The target is an FHA domain containing protein from Chthoniobacter.

Target sequence: MKILTIGRKGTDIVLEDAEKQISRLHAELTITDNGRYYLVDCGSSNGTAIKRNGAWKPVKQEYVSGDDEVRFGGYFSIQVSDLLRKAQEPVTRYS

Starting minibinder sequence: SQKAELAYLARRLVYLAQRIQRNNSPALRREFFRTLNRYYRVKRELYERGLLTREERARQREFLSYMHERFPEVVMPQ

This is the structural model for those sequences.
Amino acid sequence: MKILTIGRKGTDIVLEDAEKQISRLHAELTITDNGRYYLVDCGSSNGTAIKRNGAWKPVKQEYVSGDDEVRFGGYFSIQVSDLLRKAQEPVTRYS
Amino acid sequence: SQKAELAYLARRLVYLAQRIQRNNSPALRREFFRTLNRYYRVKRELYERGLLTREERARQREFLSYMHERFPEVVMPQ
């Protein structure tokens, strides 16, 4: 079982946040031993959401799949598979 | 202190999870997730203030892993 922290600074996955909408510790992603992904919002200032049926649904805890799109704060969205890829590499991204 | 509160919330999460395994009621599940939301919020506040040691963060990860392993059906959101 692996737990990855997600946030603006000092976390396992660091999200670049030009709009300052992402908390320093924003969320946690758990990879269970059976390969499921469990996303938790850590009481972030601007929330976490998942795209369901074309709309953004607020998340406190949710099982997610690699093809789900998630949003941290009001502006930063990413597919879960890409989020997991960021955990494995020092990435320079064009935005 | 917030560290004492975090330890209390962890114990309460285990208690509630054990109760839910015996009698899975909506009221117990609401209280469990309310407690879990507070656990994560208190942990975030401590983390962002720089008040958690590496050892404390590791113990919190071990606790959360334990909850997922021991109470997989309880931690599942509804």
């Amino acid at each position: 079982m692996k737990i990855l922290t997600i946030g603006r600074k000092g976390t396992d996955i660091v999200l670049e946040d030009a709009e300052k909408q992402i908390s320093r510790l924003h969320a946690e992603l758990t990879i269970t031993d059976n390969g499921r992904y469990y996303l938790v919002d850590c009481g972030s200032s601007n929330g976490t959401a998942i795209k369901r049926n074309g709309a953004w649904k607020p998340v406190k805890q949710e099982y997610v799949s690699g093809d789900d799109e998630v949003r941290f704060g009001g502006y930063f969205s990413i597919q879960v598979s890409d989020l997991l890829r960021k955990a494995q590499e020092p990435v320079t991204r064009y935005s | 202190s917030q560290k004492a509160e975090l330890a209390y919330l962890a114990r309460r999460l285990v208690y509630l999870a054990q109760r839910i395994q015996r009698n899975n009621s909506p009221a117990l599940r609401r209280e469990f997730f309310r407690t879990l939301n507070r656990y994560y919020r208190v942990k975030r506040e401590l983390y962002e203030r720089g008040l958690l040691t590496r050892e404390e963060r590791a113990r919190q990860r071990e606790f959360l892993s334990y909850m997922h392993e021991r109470f997989p059906e309880v931690v599942m959101p509804q």

None of these binders has been made or assayed, and all structures and effects on binding are predictions.

The first candidate carries M76->W in the binder's C-terminal loop, where methionine rests against target Y63. Predicted binding is much weaker. The tryptophan spreads over target T30, T32, Y38 and Y63, while binder L36 and P77 lose contact with target Q61. The rigid indole may fit this strand surface only at the expense of other contacts.

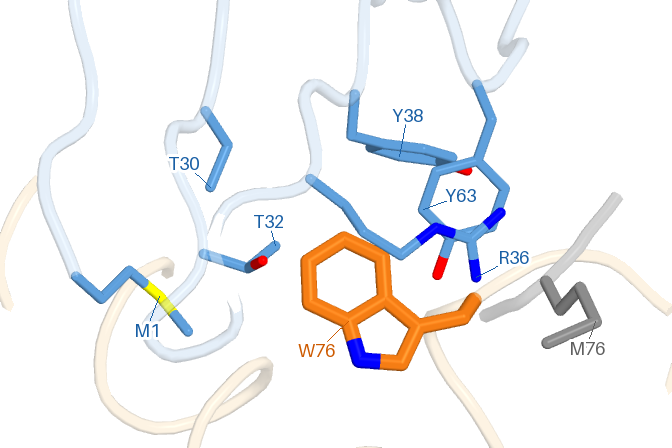
M76->W, with the old side chain in gray, the new one in orange and target residues, including T30, T32, Y38 and Y63, in blue. These views use one predicted model apiece and draw its polar contacts as dashes; some don't hold up in repeat predictions, and the text doesn't count them.

In binder helix 3, H68->L replaces a histidine lying against target M1, T30 and Y38. This candidate is a far poorer predicted binder. Leucine reaches the same residues, but binder P77 separates from target Q61 and Y63. The site may prefer a flat, polar ring to a branched aliphatic group.

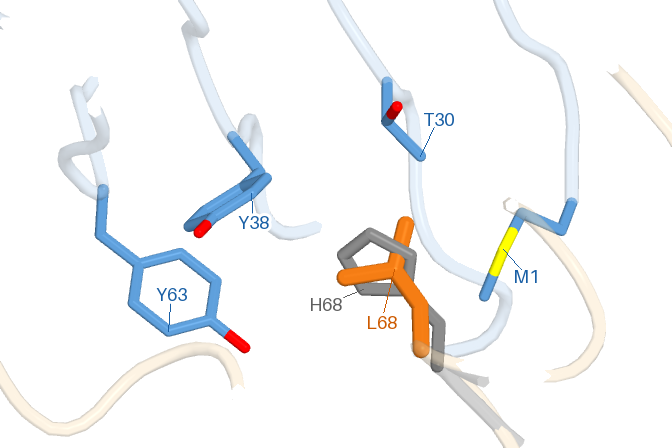
H68->L beside target M1, T30, Y38 and Y63.

K43->R alters a lysine in binder helix 2 that forms a salt bridge with target E28. The mutation is computed to be favorable, and the candidate becomes the running best. Arginine keeps the bridge, and binder Y47 gains contact with target R24 and a hydrogen bond to the target K9 backbone, although a few contacts elsewhere lapse. The longer reach and broad guanidinium group may pair more comfortably with the carboxylate.

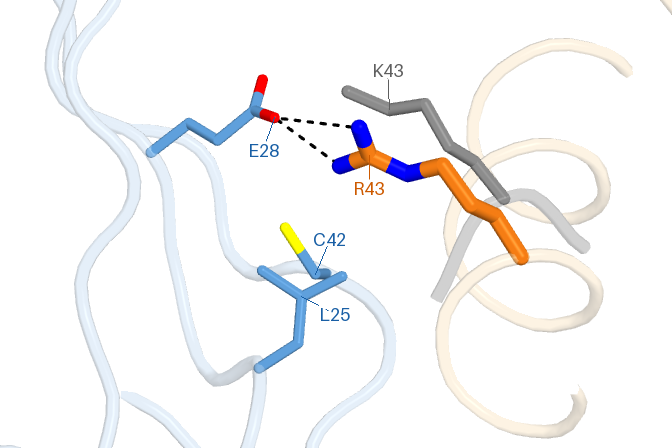
K43->R with target L25, E28 and C42.

The next candidate combines F33->Q, Y40->R and Y47->W, all in helix 2. Binder F33 lies against target Q61, and binder Y40 against target V40 and C42. Binder Y47 contacts target R24 and L25 and hydrogen-bonds to the backbone of target K9 and G10. Predicted binding is stronger, and all three mutations are carried forward.

Binder Q33 and R40 now each hydrogen-bond to target Q61, with the arginine preserving the tyrosine's packing. W47 stays against target R24 and L25 but lacks the backbone bonds. Polar partners plausibly suit the amide of target Q61, though the gain cannot be assigned to any one mutation.

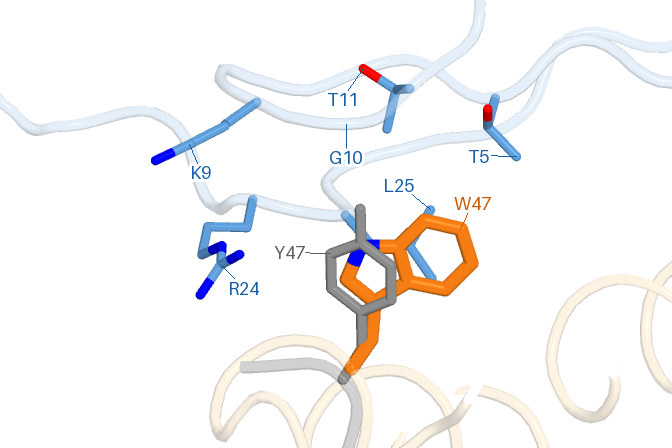
Y47->W among target K9, G10, T11, R24 and L25.

R41->L changes a helix 2 arginine that only grazes target C42. It is predicted to be harmless but no help, and is not kept. Leucine settles against target G43, a contact probably too peripheral to matter.

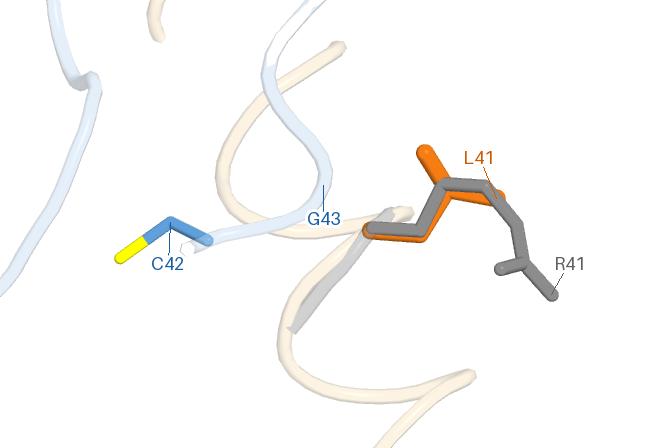
R41->L near target C42 and G43.

Binder R44, also in helix 2, lies across target L25, C42, G43 and S44 and hydrogen-bonds to the target G43 backbone. With R44->D, the candidate is inferior by the score. Aspartate contacts only target L25, and the binder shifts: its Q33 and R40 release target Q61, and R40 forms a salt bridge with target E28 instead. A carboxylate is probably ill suited to a site lined by leucine and backbone carbonyls.

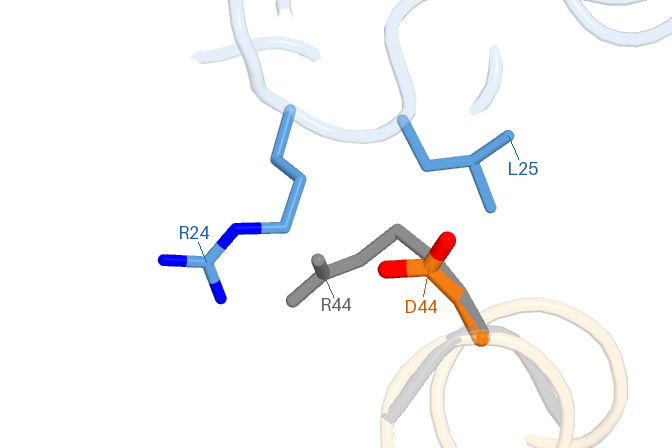
R44->D near target R24 and L25, with the old binder superimposed on the new pose.

L64->W enlarges a helix 3 residue that has only marginal contact with target I3 and E28. The mutation is predicted to be very harmful. Tryptophan packs against target I3 and hydrogen-bonds to target E28, while binder R44 loses target C42. The contacts do not account for so large a penalty, though the ring may crowd the salt bridge between binder R43 and target E28.

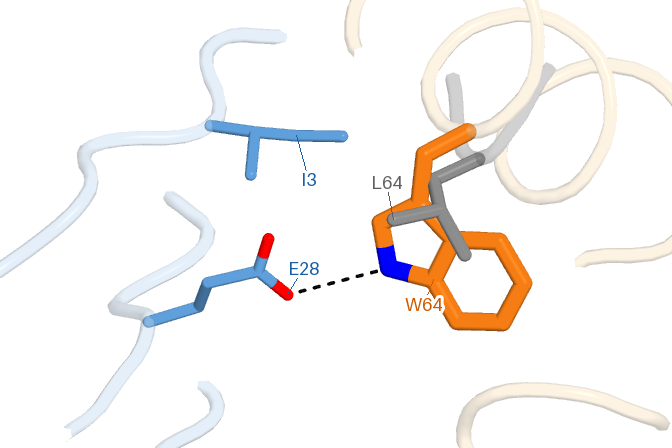
L64->W beside target I3 and E28.

In helix 2, L36->F replaces a leucine that just brushes target Q61. Predicted binding is essentially unchanged, and the running best stands. Phenylalanine finds no stable partner on the target, so its extra surface appears to go unused.

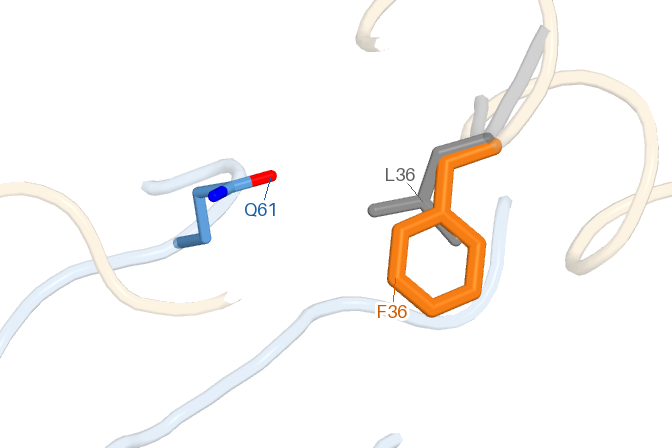
L36->F near target Q61.

S65->E lengthens a helix 3 side chain that scarcely reaches target I3. The candidate scores about level with the running best and is set aside. Glutamate packs against target I3 and hydrogen-bonds to its backbone, but binder R61 gives up its own bond to that backbone. Binder R43 and W47 also lose contact with target L25 and R24, respectively, so gains and losses may cancel.

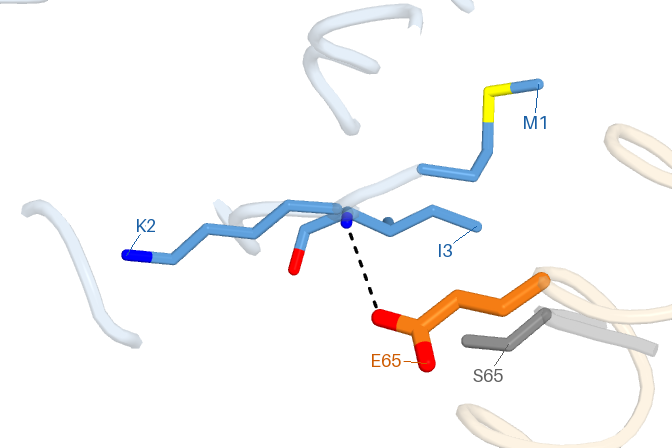
S65->E with target M1, K2 and I3.

L36->N returns to the leucine at the fringe of target Q61. This time predicted binding is far weaker. Asparagine hardly contacts the target either, yet binder R40 loses its hydrogen bond to target Q61, and binder R43 and W47 lose some packing. Since phenylalanine is tolerated, position 36 may need a hydrophobic, helix-compatible residue to support the binder's own structure.

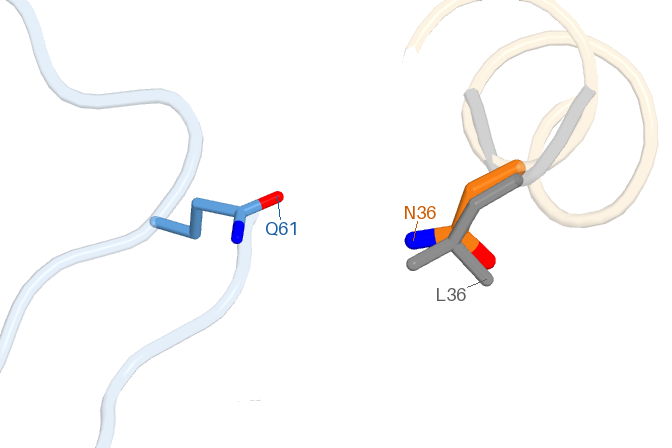
L36->N near target Q61.

R40->H, R44->V and E69->G are introduced together. Binder R40 contacts target V40 and C42 and hydrogen-bonds to target Q61, binder R44 spans target L25 and the C42 to S44 loop, and binder E69 in helix 3 touches target M1. The candidate is greatly inferior by the score. No reliable pose emerges, so its contacts cannot be interpreted. Removing both interface arginines while placing glycine in a helix could contribute, but the effects cannot be separated.

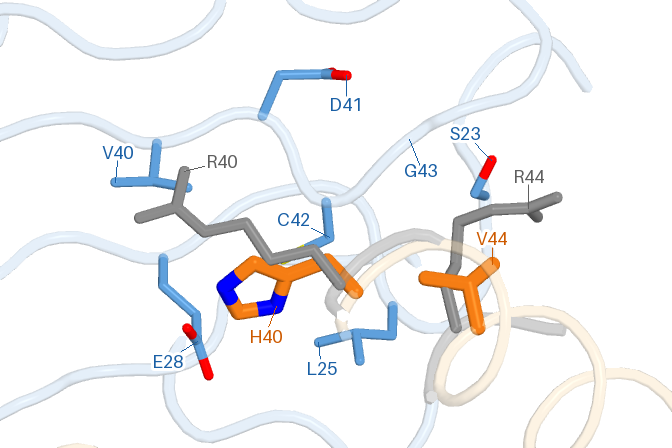
R44->V and R40->H near target L25, E28, V40, C42 and G43, with the variant superimposed on the earlier design's pose.

M76->V shortens the loop methionine, which in the running best contacts target M1, T32, Y38 and Y63 and hydrogen-bonds through its backbone to target Y63. The mutation is computed to be strongly unfavorable. Valine retains only the packing against the tyrosines, and binder R43, W47 and R61 also lose contacts. Together with the tryptophan result, this suggests that the site needs both reach and flexibility.

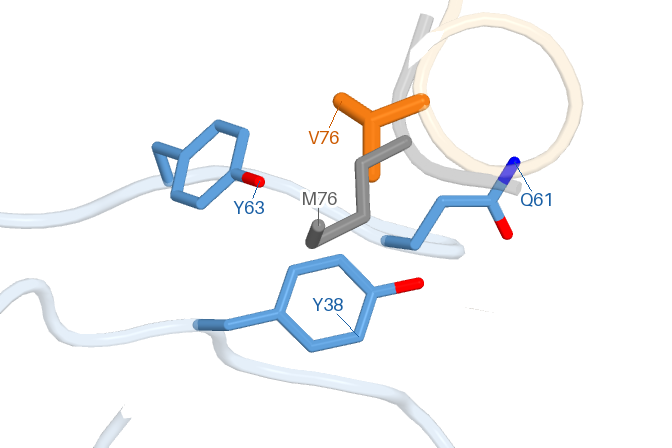
M76->V near target Y38, Q61 and Y63, with the old binder superimposed on the new pose.

Binder R61 in helix 3 forms a salt bridge with target D12 and a hydrogen bond to the target I3 backbone. R61->Y is predicted to be neutral and is not adopted. Tyrosine keeps the backbone bond and packs against target I3, which may compensate for the missing salt bridge.

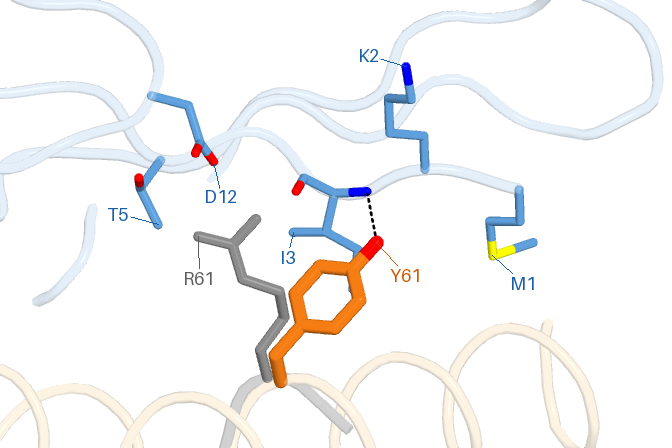
R61->Y with target I3, T5 and D12.

R44->S again replaces the binder arginine that covers target L25, C42, G43 and S44 and bonds to the target G43 backbone. The candidate is a better predicted binder and becomes the running best. Serine hydrogen-bonds to the target L25 backbone and touches target C42. Binder W47 gains packing against target G10 and T11 and a hydrogen bond to the target K9 backbone. A small, neutral hydroxyl may let helix 2 seat more closely, without the charge that aspartate brings.

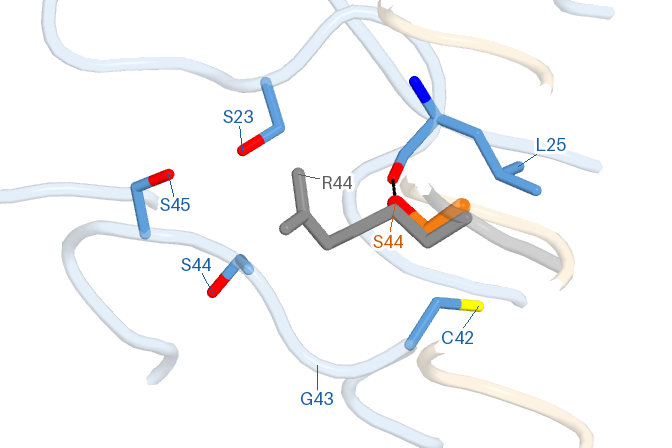
R44->S among target S23, L25, C42 and G43.

Another candidate joins R40->N, H68->I and Q78->H. Binder R40 contacts target V40, C42 and Q61, binder H68 lies against target M1, I3 and T30, and the binder's terminal Q78 only skims target R36 and Y63. Predicted binding is weaker. Asparagine retains only target C42, isoleucine loses target T30, and H78 remains marginal. Binder W47 also loses its contacts with target K9 and R24. The losses at positions 40 and 68 are plausible causes, but neither is isolated.

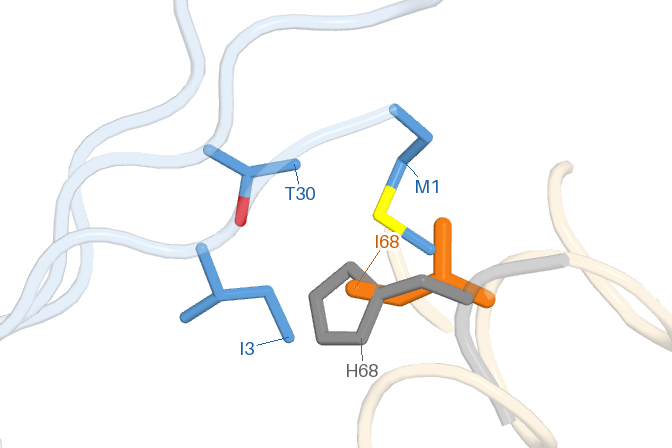
H68->I beside target M1, I3 and T30.

R40->H, R61->L and E69->R are then combined. Binder R40 bonds to target Q61 while packing against target V40 and C42, binder R61 engages target D12 and the target I3 backbone, and binder E69 sits near the like-charged target D33. The result is a poorer predicted binder. Histidine keeps the packing but not the hydrogen bond, leucine trades polar contacts for packing against target I3 and T5, and R69 only grazes target M1. Binder W47 also loses target K9 and G10. The lost polar contacts may outweigh any relief of charge repulsion, though the individual effects are unresolved.

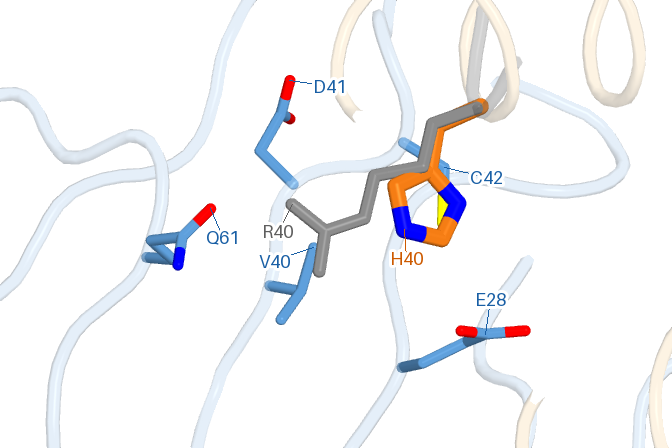
R40->H with target E28, V40, C42 and Q61.

M76->F replaces the loop methionine, which now contacts target M1, T30, T32, Y38 and Y63 and bonds through its backbone to target Y63. The mutation is predicted to be highly harmful. Phenylalanine keeps most of the packing but lacks the backbone bond, and both it and binder H68 lose target T30. As with tryptophan and valine, a stiffer side chain seems unable to follow this surface as methionine does.

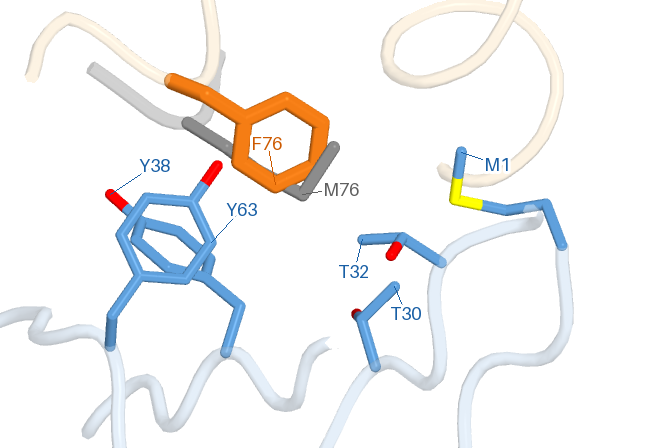
M76->F among target M1, T30, T32, Y38 and Y63.

The best design overall is the R44->S candidate, which carries F33->Q, Y40->R, K43->R, R44->S and Y47->W. It is a far better predicted binder than the starting design, and its interface is modelled with confidence.

Final sequence: SQKAELAYLARRLVYLAQRIQRNNSPALRREFQRTLNRYRRVRSELWERGLLTREERARQREFLSYMHERFPEVVMPQ

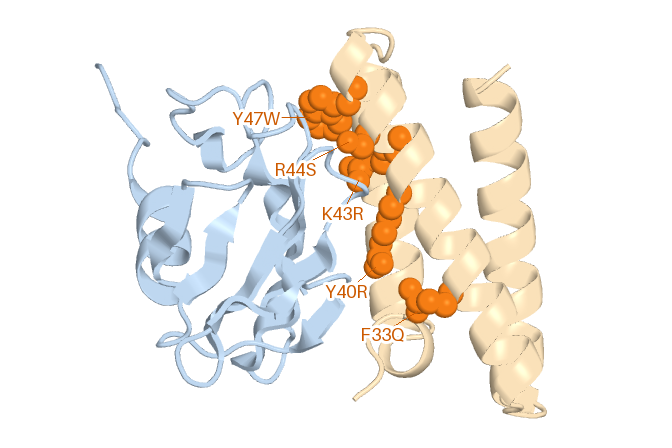
The final complex, with the target in pale blue, the binder in pale orange and the side chains that differ from the start as orange spheres.

Against this target, the predictions favor a binder whose helix 2 offers arginine at position 43 to target E28 and a small, neutral serine at 44 to the target L25 backbone. They also favor Q33, R40 and W47, evaluated as a group: hydrogen-bonding partners for target Q61 and a large aromatic for the target loops bearing K9 to T11, R24 and L25. Binder E48, which is never varied, engages target R8 and R24.

On the other side of the interface, the predictions favor histidine at binder position 68, against target M1, I3 and T30, and flexible methionine at 76, across target M1, T30, T32, Y38 and Y63. Position 61 accepts arginine or tyrosine, both of which bond to the target I3 backbone, and position 36 appears to need a hydrophobic residue despite its minimal contact with the target.

The predictions disfavor aspartate at binder position 44, asparagine at 36, tryptophan at 64, leucine at 68, and aromatic or short, branched residues at 76. Every candidate that replaces R40 also scores lower, though always with other mutations present. New contacts at the edge of the interface, as at positions 41 and 65, bring no predicted gain.